Engineer: The target is a putative nucleic acid-binding protein from bacteria, possibly a single domain of it. The site is a mostly helical surface with adjoining loops.

Target sequence: MNIIVDTSIVLAVALEEPEKTAIVEHTSGADISAPEVLTFEIGNALSAMCRRRQLSPEQVLAVHTVTQQIPIRLLSIDITGALNIALKFNIYAYDAYFLECAHTHGHPLMTLDRRMREVAAEMGIEVLE

Starting binder: QESKEEEKRIFDSLKEIAVLLFGGDSKQAKKFLSKILTLYKLNGKFNFEAIDAAMIIFAKNPENLKKAREALKELRKQ

The two are predicted to dock like this:
Amino acid sequence: MNIIVDTSIVLAVALEEPEKTAIVEHTSGADISAPEVLTFEIGNALSAMCRRRQLSPEQVLAVHTVTQQIPIRLLSIDITGALNIALKFNIYAYDAYFLECAHTHGHPLMTLDRRMREVAAEMGIEVLE
Amino acid sequence: QESKEEEKRIFDSLKEIAVLLFGGDSKQAKKFLSKILTLYKLNGKFNFEAIDAAMIIFAKNPENLKKAREALKELRKQ
Repeated sequence: MNIIVDTSIVLAVALEEPEKTAIVEHTSGADISAPEVLTFEIGNALSAMCRRRQLSPEQVLAVHTVTQQIPIRLLSIDITGALNIALKFNIYAYDAYFLECAHTHGHPLMTLDRRMREVAAEMGIEVLE
Repeated sequence: QESKEEEKRIFDSLKEIAVLLFGGDSKQAKKFLSKILTLYKLNGKFNFEAIDAAMIIFAKNPENLKKAREALKELRKQ
């Protein structure tokens, strides 16, 4: 099964205990894809967590190392298509990149972000729990 | 057969390392091993760099982390 994941899912795989999330079960046998921007979004998220003292600098680098062990196919996106989504639904373009990726490739989206789940449903994109 | 025996040897050693990491707390050691198995299933092999990183993420005690990391380095040499 092919799935599109966002930054929240990748960090959950790296940081969360397996028994507390169905994310691991959905990702363990799936072909995981994401837009290329994912690599920069992971860096932003980890840096922010460190600034908020949620992770030490050593832990930031360790989490990044673990995320690199998750086999993710990076896909190009249609920027114009993503901007149309962002403007239509009044969301940031970075969220729209993931939605455009799922829509164009016809794959389910997995995300922990409530607003992205709402927009995906309105677009007819299957949202995995 | 040799690959299967090597993976079993590695996993048995990782069980001991996980106990070191959590100061003998078998409940926490099992949770850590579950995370390691999750990473193993995603990659199809044990990745010692990722295991070392996971120890840094989940360790509760710096002295136990130091001991566990030394034990992992010894396992890698085999």

How does the binder sit there?

Analyst: Its second and third helices make most of the contacts. All structures and binding changes here are computed predictions, not experimental observations.

Engineer: What happens with binder mutations Thr38Ser, Asn47Ala and Phe58Tyr?

Analyst: They are predicted to impair binding severely, leaving no reliable pose. In the parent sequence, Thr38 grazes target Pro18 and Val24, Asn47 hydrogen-bonds to target Gln69, and Phe58 rests on target Leu15. No single mutation can be blamed.

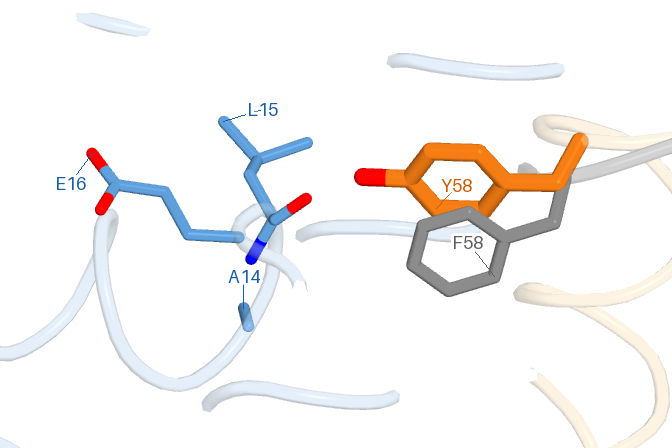
Phe58Tyr overlaid on the parent pose near target Leu15, with the old side chain gray, the new one orange and target residues blue. The close-ups each come from a single predicted structure, whose polar contacts are dashed; a bond that most other predictions lack is treated as absent in the text.

Engineer: And Asn47Leu with Ile57Tyr?

Analyst: This pair is also predicted to impair binding greatly, with no dependable pose. Leucine cannot reproduce Asn47's hydrogen bond, and tyrosine may be too bulky where Ile57, in helix 3, meets target Ala62, Val63 and Val66.

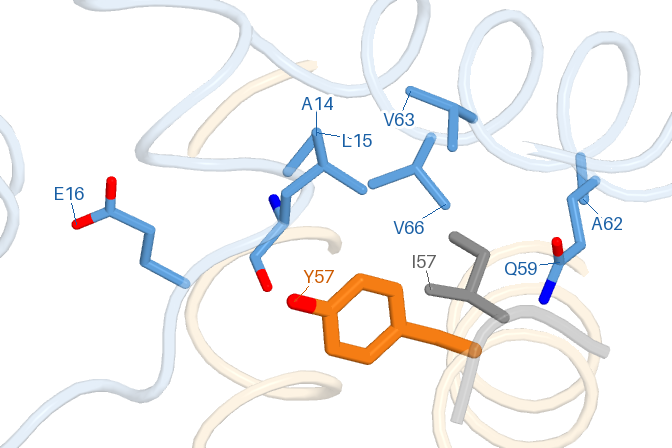
Ile57Tyr overlaid on the parent pose near target Ala62, Val63 and Val66.

Engineer: What about Lys41Leu in helix 2?

Analyst: It is predicted to impair binding. Lys41 has no stable target contact, while leucine brushes target Ser28 and binder Lys35 gains contact with target Pro18. These changes don't explain the loss.

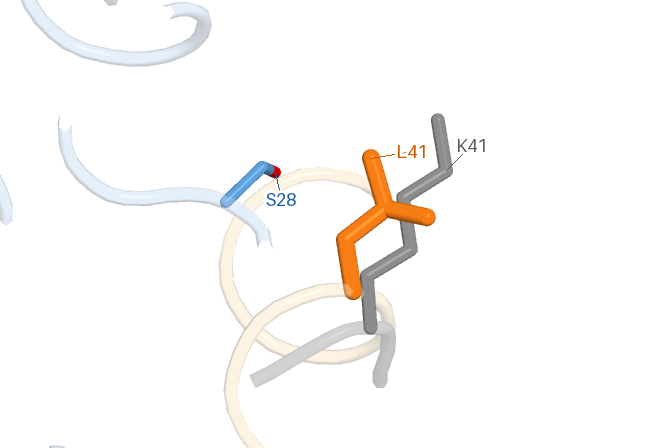
Lys41Leu beside target Ser28.

Engineer: How does Leu42Tyr fare next door?

Analyst: It is predicted to improve binding and becomes the parent sequence. Leucine only skims the target, whereas tyrosine packs against its Val13, Ile70 and Pro71 and hydrogen-bonds to its Thr27. The ring probably fills spare room while the hydroxyl finds a polar partner. Binder Asn43 also gains a hydrogen bond to target Gln69.

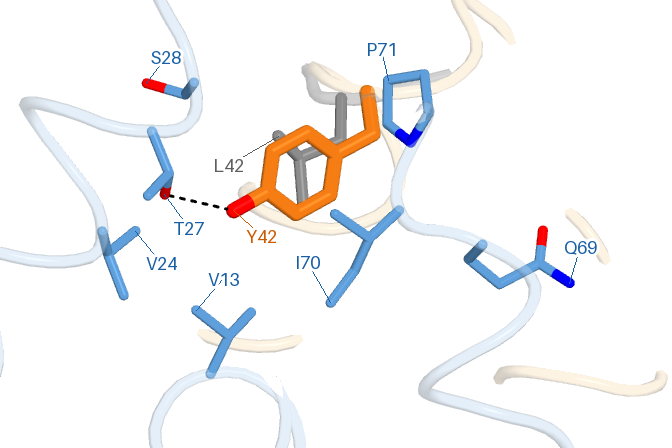
Leu42Tyr among target Val13, Thr27, Ile70 and Pro71.

Engineer: What does Phe58Ala do in helix 3?

Analyst: It is predicted to impair binding sharply, and the pose becomes uncertain. Phe58 lies against target Leu15, so a lone methyl may leave too little side chain to support this edge.

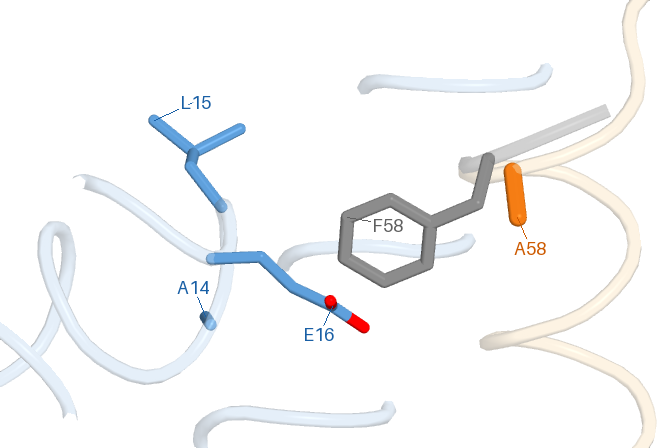
Phe58Ala near target Ala14, Leu15 and Glu16.

Engineer: And Ile56Val?

Analyst: Predicted binding is essentially unchanged, so Ile56 stays. Both residues lie against target Glu58, Gln59 and Ala62, suggesting that isoleucine's extra carbon is dispensable.

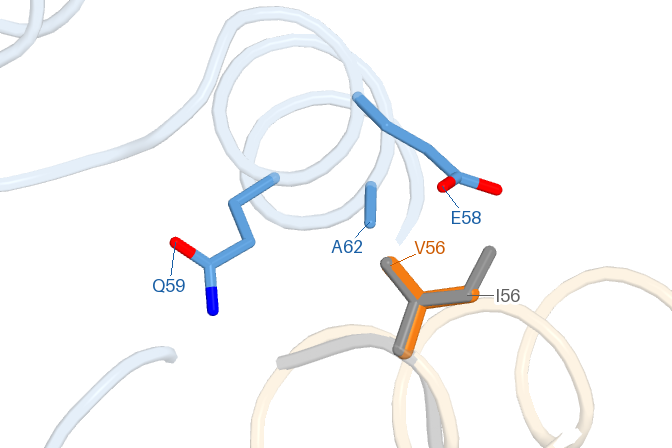
Ile56Val against target Glu58, Gln59 and Ala62.

Engineer: What comes of Lys35Ala with Ala54Val?

Analyst: Together they are predicted to improve binding, and both are carried forward. Lys35's hydrogen bond to the backbone of target Val13 gives way to Ala35 nestling against target Glu16, with a backbone hydrogen bond. Position 54 still only grazes target Val66.

Binder Ser34 and Thr38 gain hydrogen bonds to target Lys20, although Phe58 leaves target Leu15, Tyr42 trades packing on target Val13 for Thr27, and Asn43 loses its added bond. Removing the long lysine may let helix 2 settle differently, but neither mutation is tested alone.

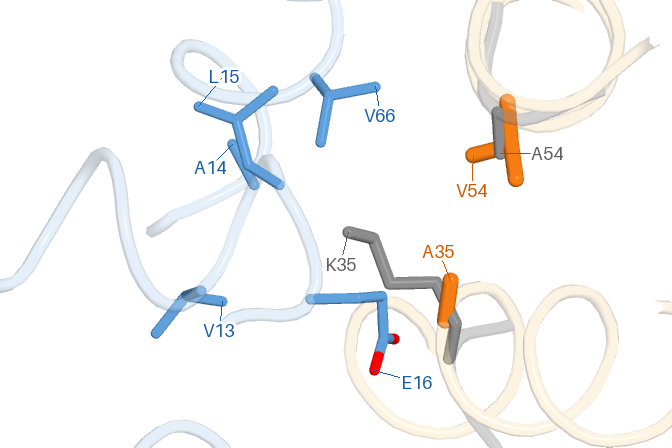
Lys35Ala and Ala54Val with target Val13, Glu16 and Val66.

Engineer: How about Lys31Arg, Tyr42Met and Arg69Tyr?

Analyst: The variant is predicted to impair binding greatly. Arg31 hydrogen-bonds to the backbone of target Leu15 and Glu16, where lysine simply packs on Glu16. But Met42 keeps only target Ile70 and Pro71, losing the Thr27 hydrogen bond, and replacing Arg69 in helix 4 removes a salt bridge to target Glu58. Those losses plausibly outweigh the gain.

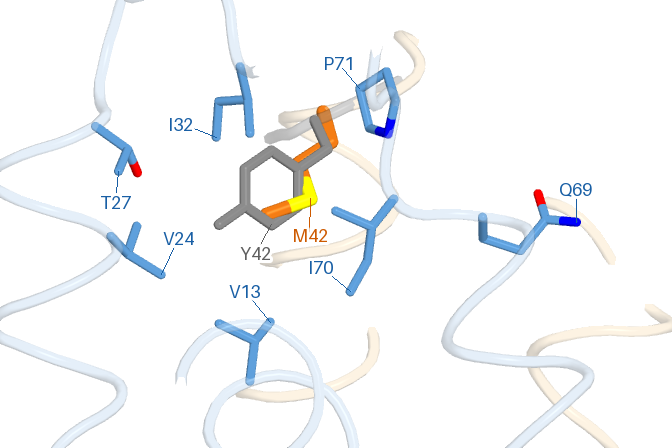
Tyr42Met near target Thr27, Ile70 and Pro71.

Engineer: What about Ala35Ser, Asn43Met and Asn47Ala?

Analyst: They are predicted to impair binding heavily, and no trustworthy pose emerges. In the parent sequence, Ala35 sits against target Glu16, Asn43 hydrogen-bonds to the backbone of target Gln69, and Asn47 brushes that glutamine. Methionine lacks asparagine's amide, which may contribute.

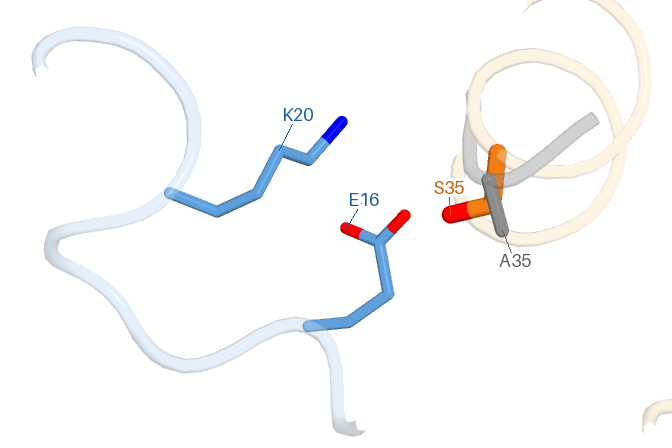
Ala35Ser overlaid on the parent pose near target Glu16 and Lys20.

Engineer: And Glu49Asn with Ala50Asn, in helix 3?

Analyst: The pair is predicted to impair binding. Position 49 loses its light touch on target Thr65. Asn50 keeps alanine's packing on target Gln69 and adds a hydrogen bond, but binder Leu39 loses Gln69 and Tyr42 loses packing on target Val24 and Thr27. The new bond may come at the cost of fit nearby.

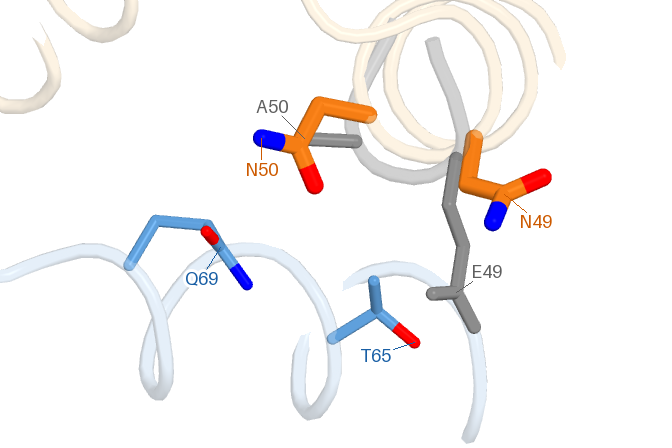
Glu49Asn and Ala50Asn beside target Thr65 and Gln69.

Engineer: What does Lys31Ala do?

Analyst: It is predicted to impair binding. Lysine lies along target Glu16, which alanine hardly reaches. Both its length and its positive charge probably suit that acidic neighbor.

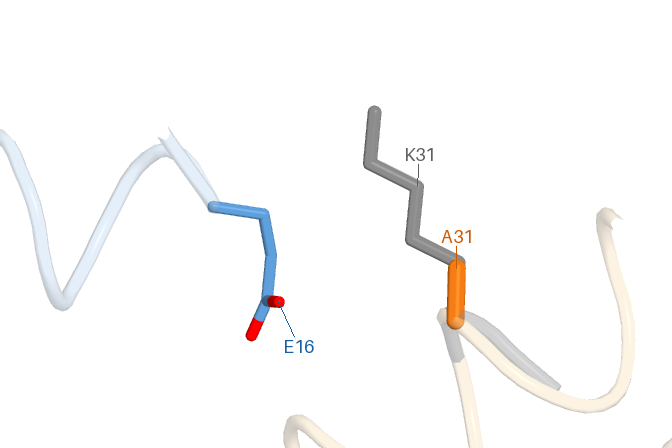
Lys31Ala beside target Glu16.

Engineer: How do Glu2Gln, Lys41Met and Phe58Gln fare?

Analyst: They are predicted to improve binding, giving a new parent sequence. Position 2 has no lasting target contact either way. Met41 packs on target Ser28, which lysine only skims. Gln58 just brushes target Glu16, where phenylalanine packs, and Ala35 loses its packing there too.

Unbranched methionine may fit where leucine doesn't, though the credit can't be assigned. Despite the alanine result, position 58 evidently needs no ring in this background.

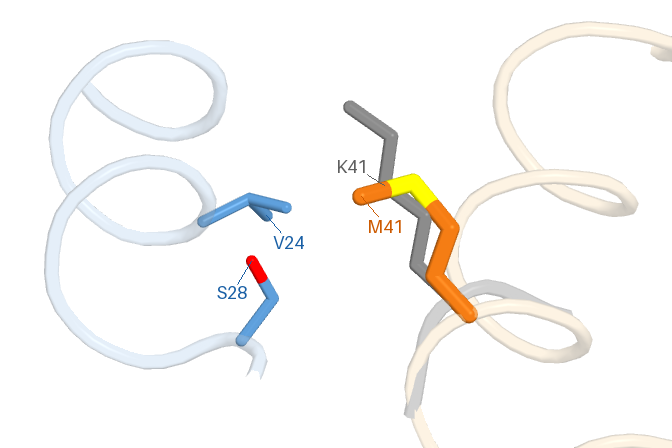
Lys41Met near target Val24 and Ser28.

Engineer: What about Val54Leu?

Analyst: It is predicted to leave binding about the same, so Val54 remains. Leucine reaches target Val66 more fully and Ala35 regains target Glu16, but Tyr42 loses packing on target Thr27 and Ser28. The changes may cancel.

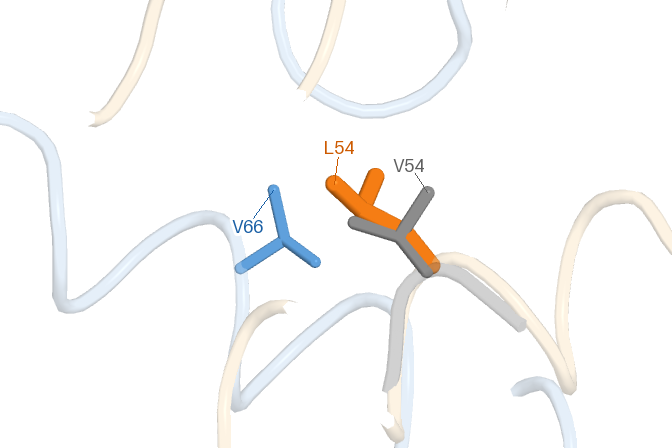
Val54Leu beside target Val66.

Engineer: And Ser34Thr, Glu49Val and Ala53Gly?

Analyst: These are predicted to impair binding severely, with no credible pose. In the parent sequence, Ser34 hydrogen-bonds to target Lys20, Glu49 rests on target Thr65, and Ala53 fits against target Ala62 and Thr65. Glycine removes that methyl and tends to loosen helices, one possible cause among these changes.

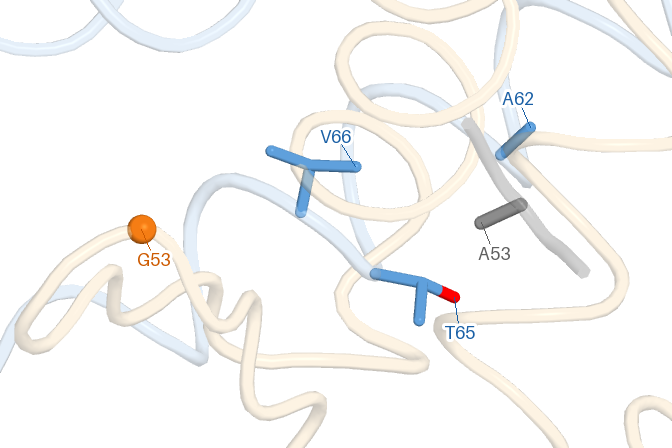
Ala53Gly overlaid on the parent pose near target Ala62, Thr65 and Val66.

Engineer: What happens with Ala35Lys, Tyr42Leu and Val54Ala?

Analyst: Restoring these starting residues is predicted to impair binding greatly. Lys35 again hydrogen-bonds to the backbone of target Val13, but Ser34 and Thr38 lose their bonds to target Lys20, and Lys31 leaves target Glu16. Leu42 keeps only target Pro71, while position 54 still grazes target Val66. This supports the earlier reading of helix 2.

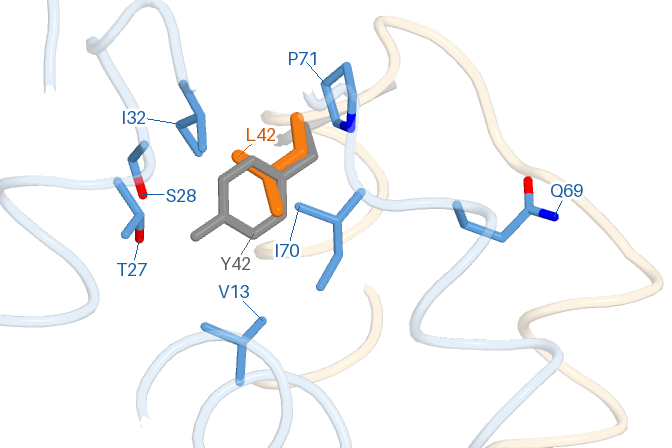
Tyr42Leu near target Thr27, Ile70 and Pro71.

Engineer: And Asn47Gln in the loop?

Analyst: Predicted binding barely moves, and Asn47 stays. Either amide only brushes target Gln69. Ala35 gains packing on target Glu16, while Tyr42 loses it on target Thr27 and Ser28.

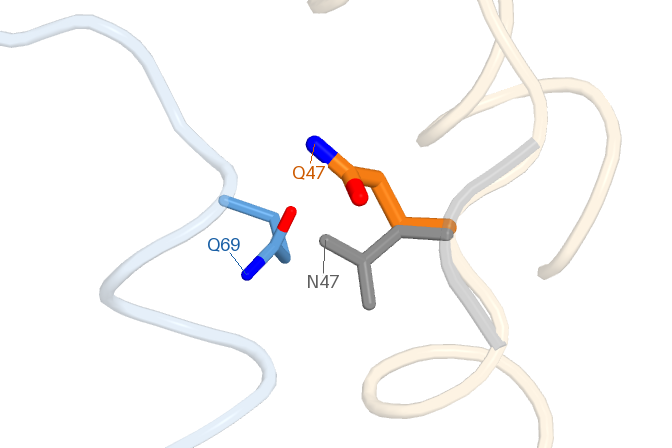
Asn47Gln beside target Gln69.

Engineer: Which design comes out best overall?

Analyst: The one carrying Glu2Gln, Lys35Ala, Lys41Met, Leu42Tyr, Ala54Val and Phe58Gln. It is predicted to bind far better than the start, with a confidently modelled interface.

Final binder: QQSKEEEKRIFDSLKEIAVLLFGGDSKQAKKFLSAILTLYMYNGKFNFEAIDAVMIIQAKNPENLKKAREALKELRKQ

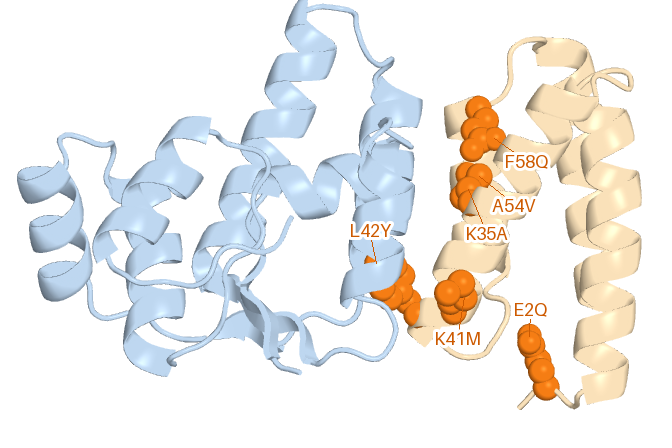
The final complex, with the target pale blue, the binder pale orange and side chains that differ from the start as orange spheres.

Engineer: So what does this target want from a binder?

Analyst: In helix 2, the predictions favor tyrosine at 42, bonding to target Thr27 and covering Ile70 and Pro71, and a long, positive residue at 31 beside target Glu16. Alanine at 35 and methionine at 41 appear favorable, though each arrives with other mutations. Small hydroxyl residues at 34 and 38 engage target Lys20.

The modelled interface also uses Leu39 on target Val66, Asn43 at the backbone of target Gln69, and Arg69 paired with target Glu58. Helix 3 supplies alanines at 50 and 53 and branched hydrophobic residues at 56 and 57, along the target helix from Glu58 to Gln69.

The predictions argue against alanine at 31 or 58, leucine at 41, and giving up Tyr42. They also caution against adding a contact that disturbs the fit elsewhere.